Student: Which part of the target does this small binder cover? The target is a LytTR family transcriptional regulator from Flavobacteriaceae, perhaps just one domain of it, and the binder is a 71-residue minibinder.
Target sequence: MLENLNVNDQNVSKIAFPTMEGFELIHSNLILYCKAESNYCCVKRIDGITKMATKTLKYVEDILPSTFLRIHKSYVINLNFVVRYHKANKEVELTNGEKLPVSFRKEEEFINVILQNH
Starting design: DESFRPFIDSEGDLSMLTEERMEFLRNLYESALEELKNDGSVSEEEVANYAKAMKESYRYLERLYEKAKRQ

Tutor: It covers a mixed surface. On the target, a strand running V83 to H86 offers backbone for pairing, greasy I114 and L115 sit on a nearby helix, and the loop L79 to V82 exposes backbone and the ring of F81. Further along are R45, I46 and D47, a patch with both charges. The binder lays a short strand by the target's Y85 and two helices over the rest. Everything I say about structures and outcomes is computed: likely, but not verified by any measurement.

Student: The starting design is our first reference, then. Take L14F with S57N. What do the old residues do?

Tutor: Binder L14 pairs backbone to backbone with target Y85, and the side chain of binder S57 hydrogen-bonds to the backbone of target T95. With both swaps, the design is predicted to bind far more weakly, so the reference stays. F14 keeps the strand pairing and also meets target Y85, I111 and L115, while N57 loses the T95 bond and rests against target N96. These contacts don't account for so large a drop, and the two swaps can't be told apart.

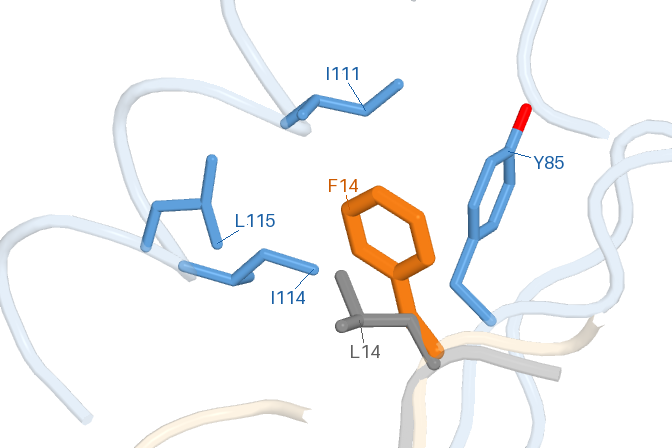
Close-up of L14F, with the old side chain in gray, the new one in orange and target residues Y85, I111, I114 and L115 in blue. Only one of the repeated predictions is pictured each time, with dashes for its possible hydrogen bonds; a bond that most other predictions lack is treated as absent in the text.

Student: Next, from that same reference, S3G and N49R.

Tutor: Binder S3 touches nothing on the target, and binder N49 only grazes target D47. This design is expected to enhance affinity, and it becomes the new reference. G3 still makes no contact. R49 forms a salt bridge with target D47 and lies against D47 and I49, though it also sits close to target R45, a like charge. The likely benefit is the opposite charge offered to D47, but S3G came along too.

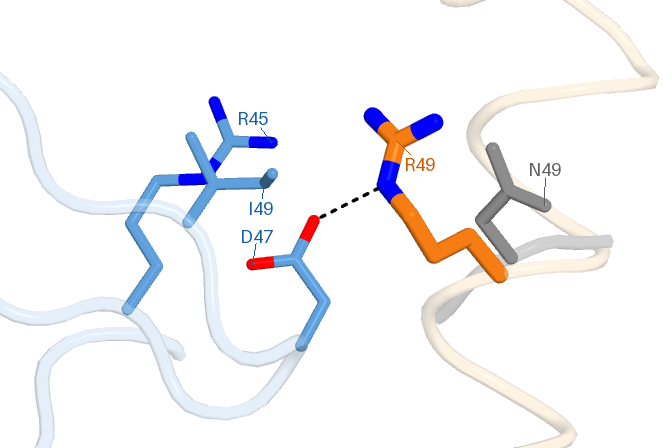
Close-up of N49R beside target residues R45, D47 and I49.

Student: On top of G3 and R49, what about E2F and L25Y?

Tutor: Binder E2 has no target contact, and binder L25 rests against target T95. The design scores above the reference, so both swaps are carried forward. Y25 keeps its contact with T95 and adds a side-chain hydrogen bond to the backbone of target V82, which leucine cannot make. That polar gain is the plausible reason. F2 finds no contact of its own, and the salt bridge between binder E11 and target R84 disappears.

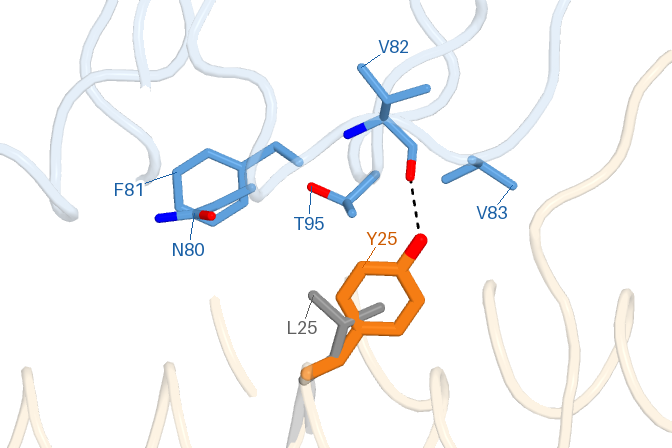
Close-up of L25Y near target residues N80, F81, V82, V83 and T95.

Student: So the reference now has F2, G3, Y25 and R49. Try D1Q with F4M.

Tutor: Binder D1 is free of the target, and binder F4 makes only a light contact with target N117. No real change in affinity is predicted, and the reference is kept. Q1 remains free, while M4 makes a hydrogen bond to target Q116 through its own backbone. Since F4 had little contact to lose, a neutral result is unsurprising.

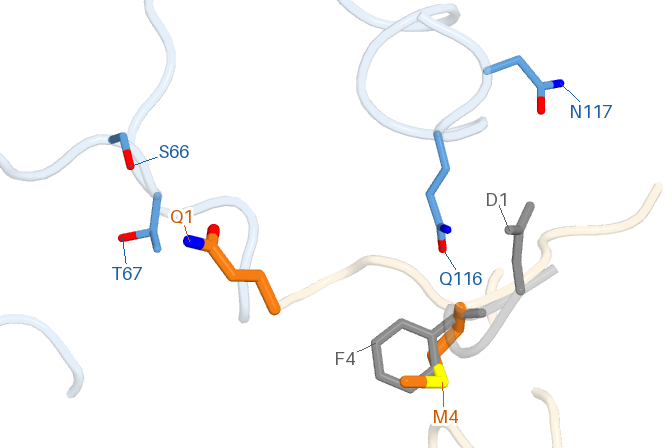
Close-up of F4M and D1Q near target residues S66, T67, Q116 and N117.

Student: E34F and Y50R?

Tutor: Binder E34 touches nothing. Binder Y50 lies against target L30, R45, I46 and D47 and hydrogen-bonds to R45. The design is expected to bind about as well as the reference, which stays in place. F34 is still without contact. R50 gives up the contacts with L30 and I46 for a salt bridge with target D47, and it now sits near the like charge of R45. Elsewhere, binder F2 reaches target T67, L79 and N80, while binder R21 loses two of its bonds and binder Y29 leaves target F81. Perhaps the gains and losses cancel.

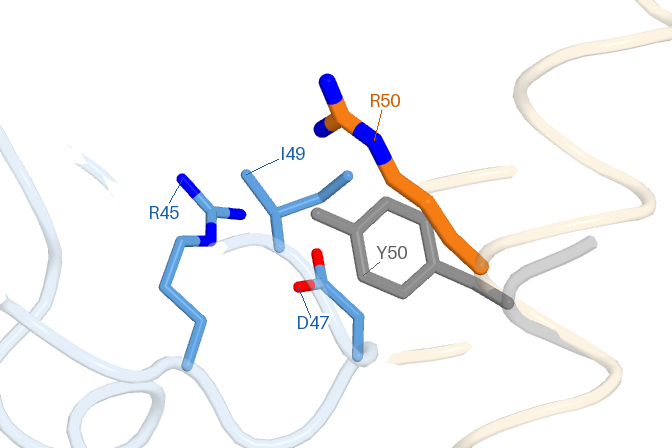
Close-up of Y50R near target residues R45, D47 and I49, with the old binder laid onto the new pose.

Student: And a smaller, uncharged residue there: Y50N, with D1L?

Tutor: The old residues are the same ones: a free D1, and a Y50 in contact with target L30, R45, I46 and D47. Again the prediction is level with the reference, and nothing is carried forward. N50 keeps only D47, and L1 touches nothing. Binder L28 gains target N80 and binder D39 gains a hydrogen bond to target H27, which may make up for some of the loss.

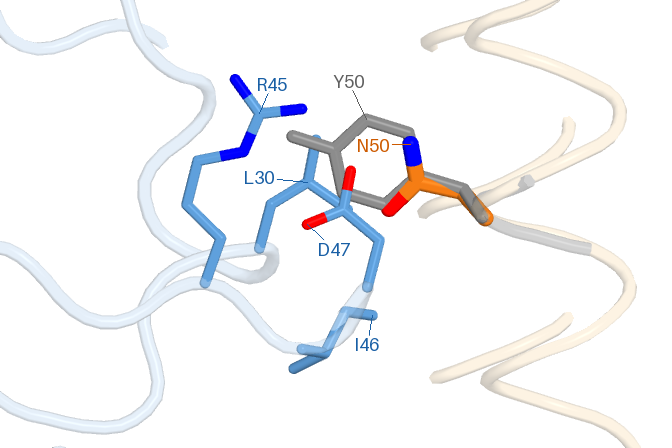
Close-up of Y50N near target residues L30, R45, I46 and D47.

Student: What about E34D and E35P, on the first helix?

Tutor: Binder E34 is free, while binder E35 hydrogen-bonds to target H27 and rests against it. The pair is predicted to make next to no difference, so the reference holds. D34 is free as well, and P35 has just a slight contact with target Q10. Binder F2 picks up target T67 and L79, and binder F4 picks up I114. Those greasy contacts may offset the lost polar one.

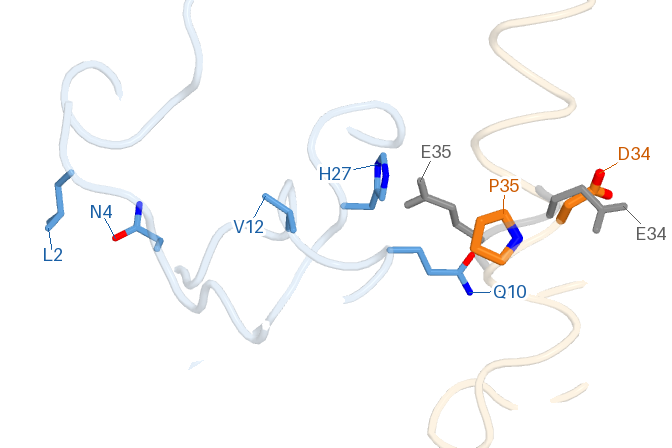
Close-up of E35P and E34D near target residues L2, N4, Q10, V12 and H27.

Student: Then P6A and D13N, nearer the strand.

Tutor: Binder P6 sits against target I114 and L115; binder D13 hydrogen-bonds to target H86 and lies against it. This design scores level with the reference and doesn't replace it. A6 keeps only a trace of its old contact, as its small size would suggest. N13 holds on to H86 in both ways, so the negative charge seems dispensable there. Binder D9 and E11 also form salt bridges with target R84.

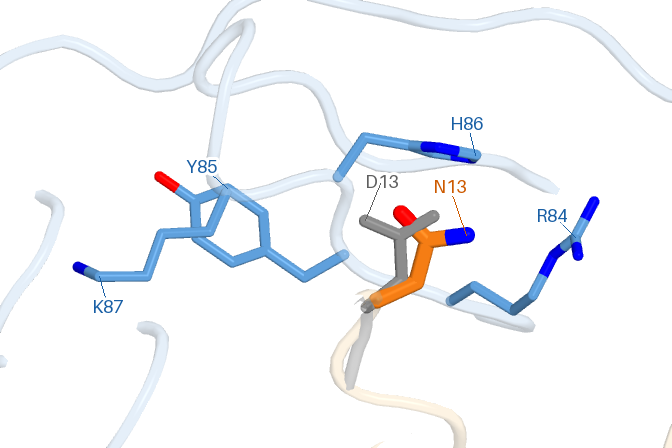
Close-up of D13N near target residues R84, Y85, H86 and K87.

Student: F24H and R49S?

Tutor: Binder F24 rests against target N80, and binder R49 has its salt bridge with target D47. Together the swaps are expected to reduce affinity by a large margin, and the reference is unchanged. H24 stays against N80 and adds a side-chain hydrogen bond to its backbone. S49, however, has only a faint contact with D47 and no charge to offer it, which is a likely part of the loss. Small gains by binder D13, L28 and D39 don't rescue the design. How much F24H contributes can't be said.

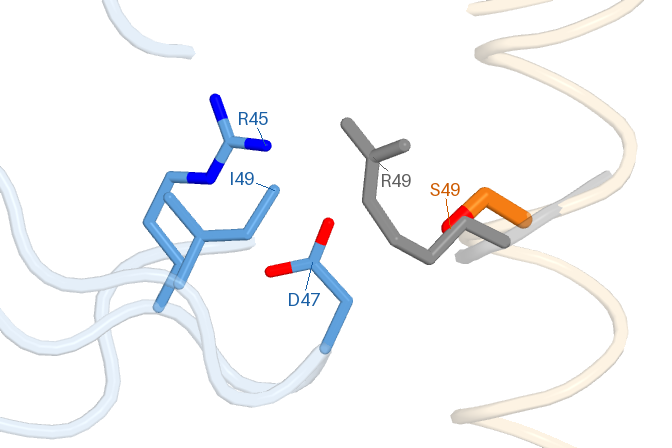
Close-up of R49S near target residues R45, D47 and I49.

Student: Suppose F24 becomes charged instead: F24R, with S15P.

Tutor: Binder S15 lies against target R84, and F24 against target N80, as before. The design is predicted to bind much more weakly, leaving the reference in place. The whole binder shifts. P15 still meets R84, and the side chain of R24 bonds to the backbone of target N117, but binder M16 loses its backbone pairing with target V83 and its contact with V82. Losing that pairing probably hurts, though either swap could be behind the shift.

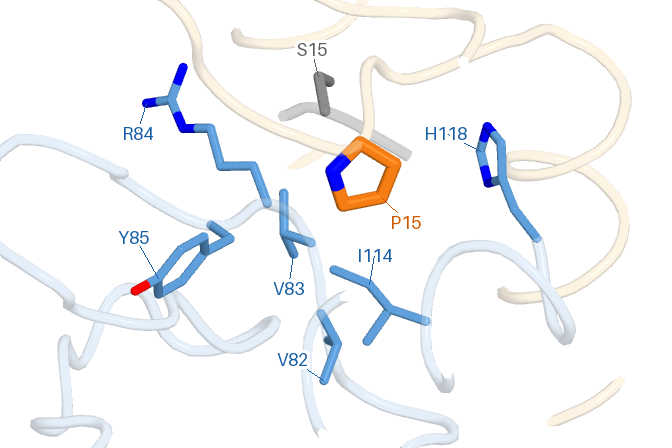
Close-up of S15P near target residues V82, V83, R84, Y85, I114 and H118.

Student: Y29F and A32Q?

Tutor: Binder Y29 sits against target F81 and hydrogen-bonds to target T95; binder A32 has a slight contact with target L30. Affinity is expected to stay about where it was, so the reference remains. F29 keeps the ring against F81 but, having no hydroxyl, gives up the T95 bond. Q32 reaches target N29 and L30, which may compensate. Binder S57 also loses its bond to T95 here, so that bond alone doesn't look decisive.

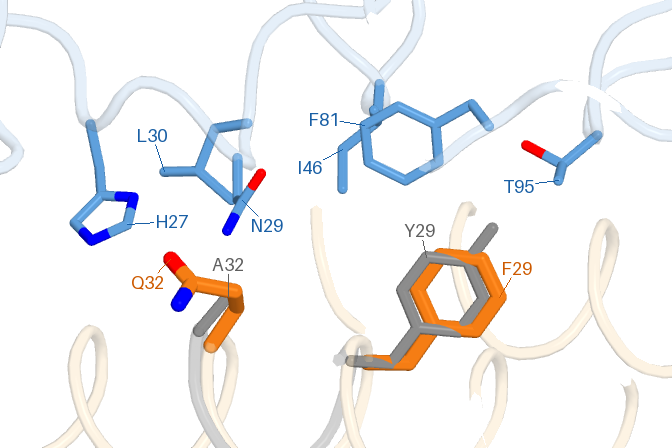
Close-up of Y29F and A32Q near target residues H27, N29, L30, I46, F81 and T95.

Student: D1N with A53D?

Tutor: Binder D1 is free, and binder A53 rests against target D47. The pair is expected to hurt, and the reference is kept. N1 touches nothing, and D53 loses contact with the target altogether. An acid facing the acidic D47 is a likely cause, since like charges repel. Further off, binder R21 loses its bond at target V82, Y29 leaves target F81 and E35 leaves H27, while L28 gains target N80.

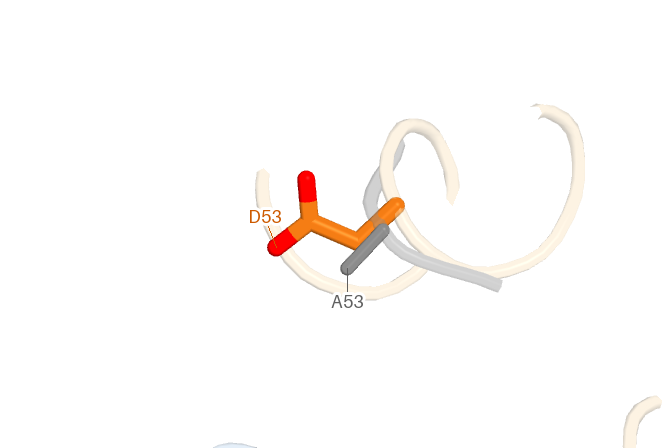
Close-up of A53D, with the old binder laid onto the new pose.

Student: P6L and M54V?

Tutor: Binder P6 covers target I114 and L115, and binder M54 covers target I46. The design scores below the reference and is dropped. L6 keeps both of its neighbors, but V54 only brushes I46. The shorter side chain at 54 is therefore the likelier weak point, even though binder D9 gains a salt bridge with target R84 and L28 gains target N80.

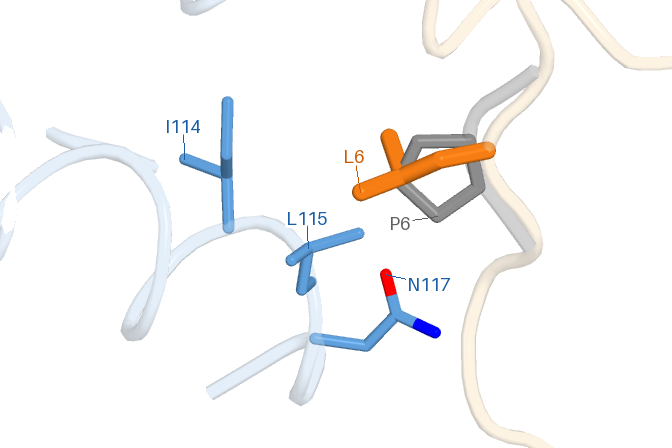
Close-up of P6L near target residues I114, L115 and N117.

Student: R21L and E35M trade polar residues for greasy ones. What is at stake?

Tutor: The side chain of binder R21 hydrogen-bonds to the backbone of target L79, N80 and V82, and E35 bonds to target H27. The design is predicted to bind more weakly, and the reference stands. M35 makes good use of its length, meeting target V12, H27 and L30. L21 cannot hydrogen-bond through its side chain and has only a slight contact with V82, which probably outweighs that gain. New bonds from binder Y25 to the backbone of N80 and from D39 to H27 don't close the gap.

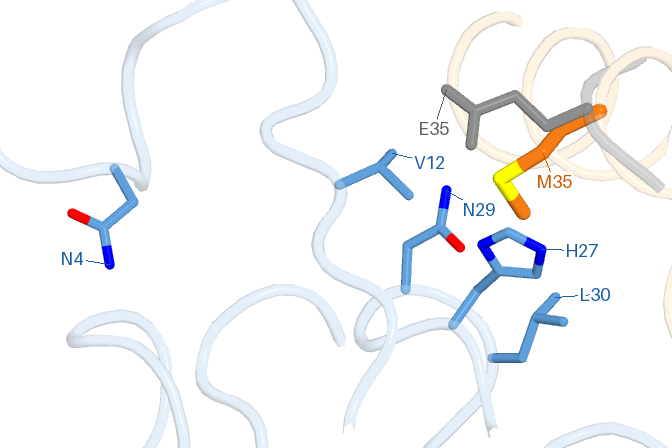
Close-up of E35M near target residues N4, V12, H27, N29 and L30.

Student: D13S and S41E?

Tutor: Binder D13 bonds to target H86 and rests against it, while binder S41 is free. The outcome is a tie with the reference, as far as the model can tell, so nothing changes. S13 keeps both interactions with H86, as N13 did, which suggests a small polar residue is enough. E41 touches nothing, and binder D9 and E11 again form salt bridges with target R84.

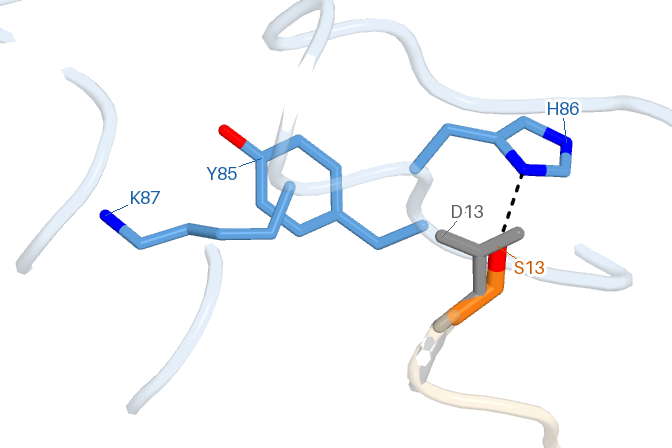
Close-up of D13S near target residues Y85, H86 and K87.

Student: Position 54 again, now with a large ring: M54Y, plus G3N.

Tutor: Binder M54 lies against target I46, and G3 has no contact. This design is expected to reduce affinity, so it isn't adopted. Y54 has no contact with the target at all, and N3 has none either. The loss of the greasy contact with I46 is the probable reason; M54V weakened the same contact.

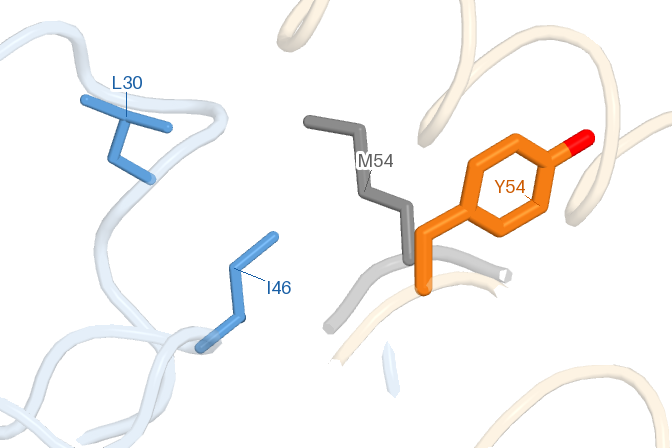
Close-up of M54Y near target residues L30 and I46.

Student: M16V and L17M?

Tutor: Binder M16 pairs backbone to backbone with target V83 and covers V82 and V83, while binder L17 rests against V83. The prediction is essentially unchanged, and the reference carries on. V16 keeps the pairing and the contact with V83, and M17 keeps V83 too. One greasy residue seems able to stand in for another here. Binder F2 gains target T67, L79 and N80, while S15 loses target R84 and L61 loses V83.

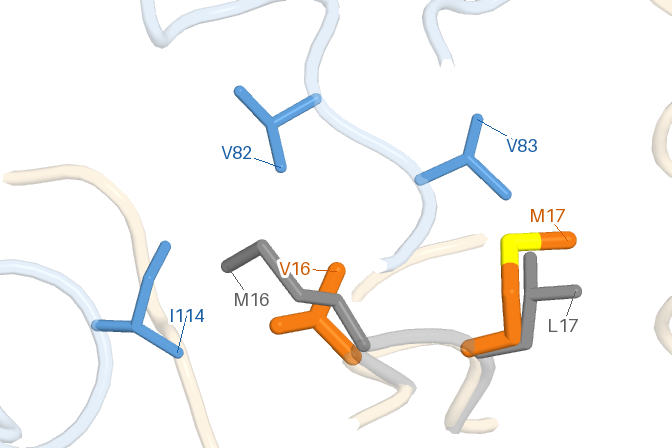
Close-up of M16V and L17M near target residues V82, V83 and I114.

Student: E46A with A53R puts a positive charge near D47. What happens?

Tutor: Binder E46 has a salt bridge with target R45, though it sits near the like charge of D47, and A53 rests against D47. Affinity is predicted to fall sharply, and the reference is retained. A46 touches nothing, while R53 stays against D47 without a salt bridge. The binder shifts: F7 and I8 find new target neighbors, but D13 loses target H86 and L14 loses its pairing with target Y85. Losing the charge at 46 may contribute, but A53R can't be ruled out.

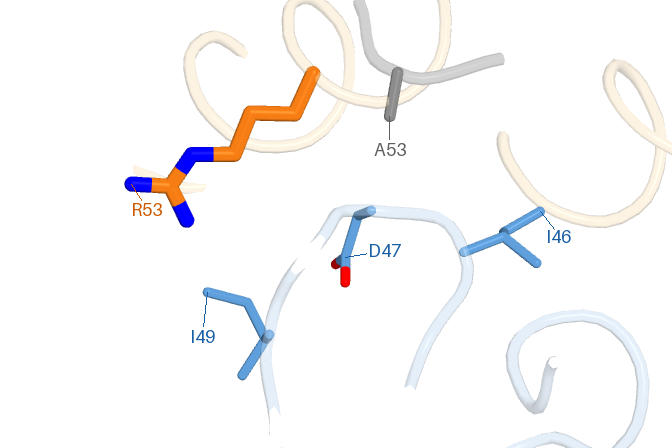
Close-up of A53R near target residues I46, D47 and I49.

Student: And E46D, which keeps the charge, with F24L?

Tutor: E46 has that same bridge to target R45, and F24 its contact with target N80. This pair, too, scores far below the reference, which is left as it was. D46, one carbon shorter, makes no contact, and neither does L24. The binder shifts again, losing both D13 at H86 and the pairing of L14 with Y85, despite new contacts from F7, S41 and S57. Length at 46 may matter as well as charge, but the two swaps remain tangled.

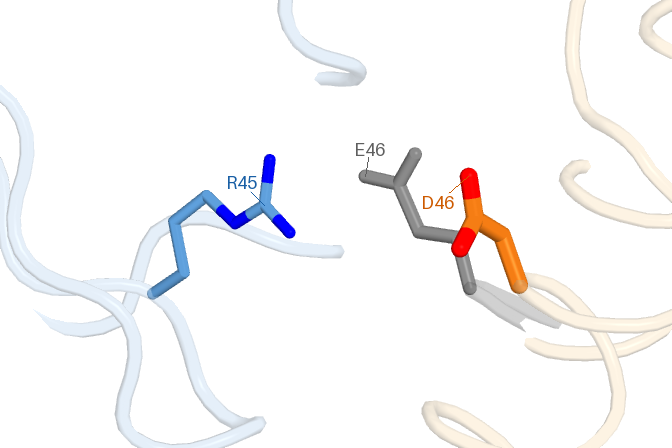
Close-up of E46D near target residue R45.

Student: So which design ends up on top?

Tutor: The one carrying E2F, S3G, L25Y and N49R, predicted to bind more tightly than the start.
Final design: DFGFRPFIDSEGDLSMLTEERMEFYRNLYESALEELKNDGSVSEEEVARYAKAMKESYRYLERLYEKAKRQ

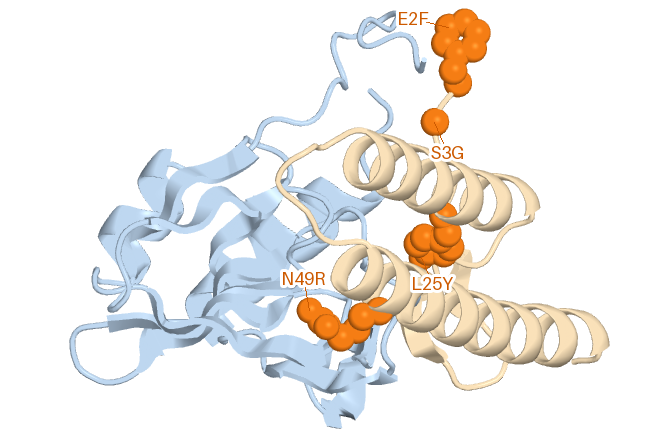
The whole final complex, with the target in pale blue, the binder in pale orange and the side chains that differ from the start as orange spheres.

Student: What does this target want from a binder, then?

Tutor: The predictions favor matching each patch in kind. Near target D47, they favor a positive charge at binder 49, and they disfavor an acid at 53; arginine at 53 did no better, though E46A came with it. Facing target R45, a glutamate at 46 looks worth keeping, since both replacements came with large losses, each beside another swap. For the backbone of the target's L79 to V82 loop, they favor side chains that can hydrogen-bond: arginine at 21 and tyrosine at 25.

Greasy contacts count too. Methionine at 54 suits target I46 better than valine or tyrosine, and phenylalanine at 24 is best left alone: histidine, arginine and leucine all came with large losses, though never on their own. Along the strand, keep the backbone pairing with target V83 and Y85, and be wary of L14F and S15P, whose effects were never isolated.

Other positions look forgiving. Binder 13 accepts small polar residues, 16 and 17 accept other greasy ones, and 50 tolerates arginine or asparagine. Swaps there are predicted to change little, so the places to protect are 21, 24, 46, 49 and 54.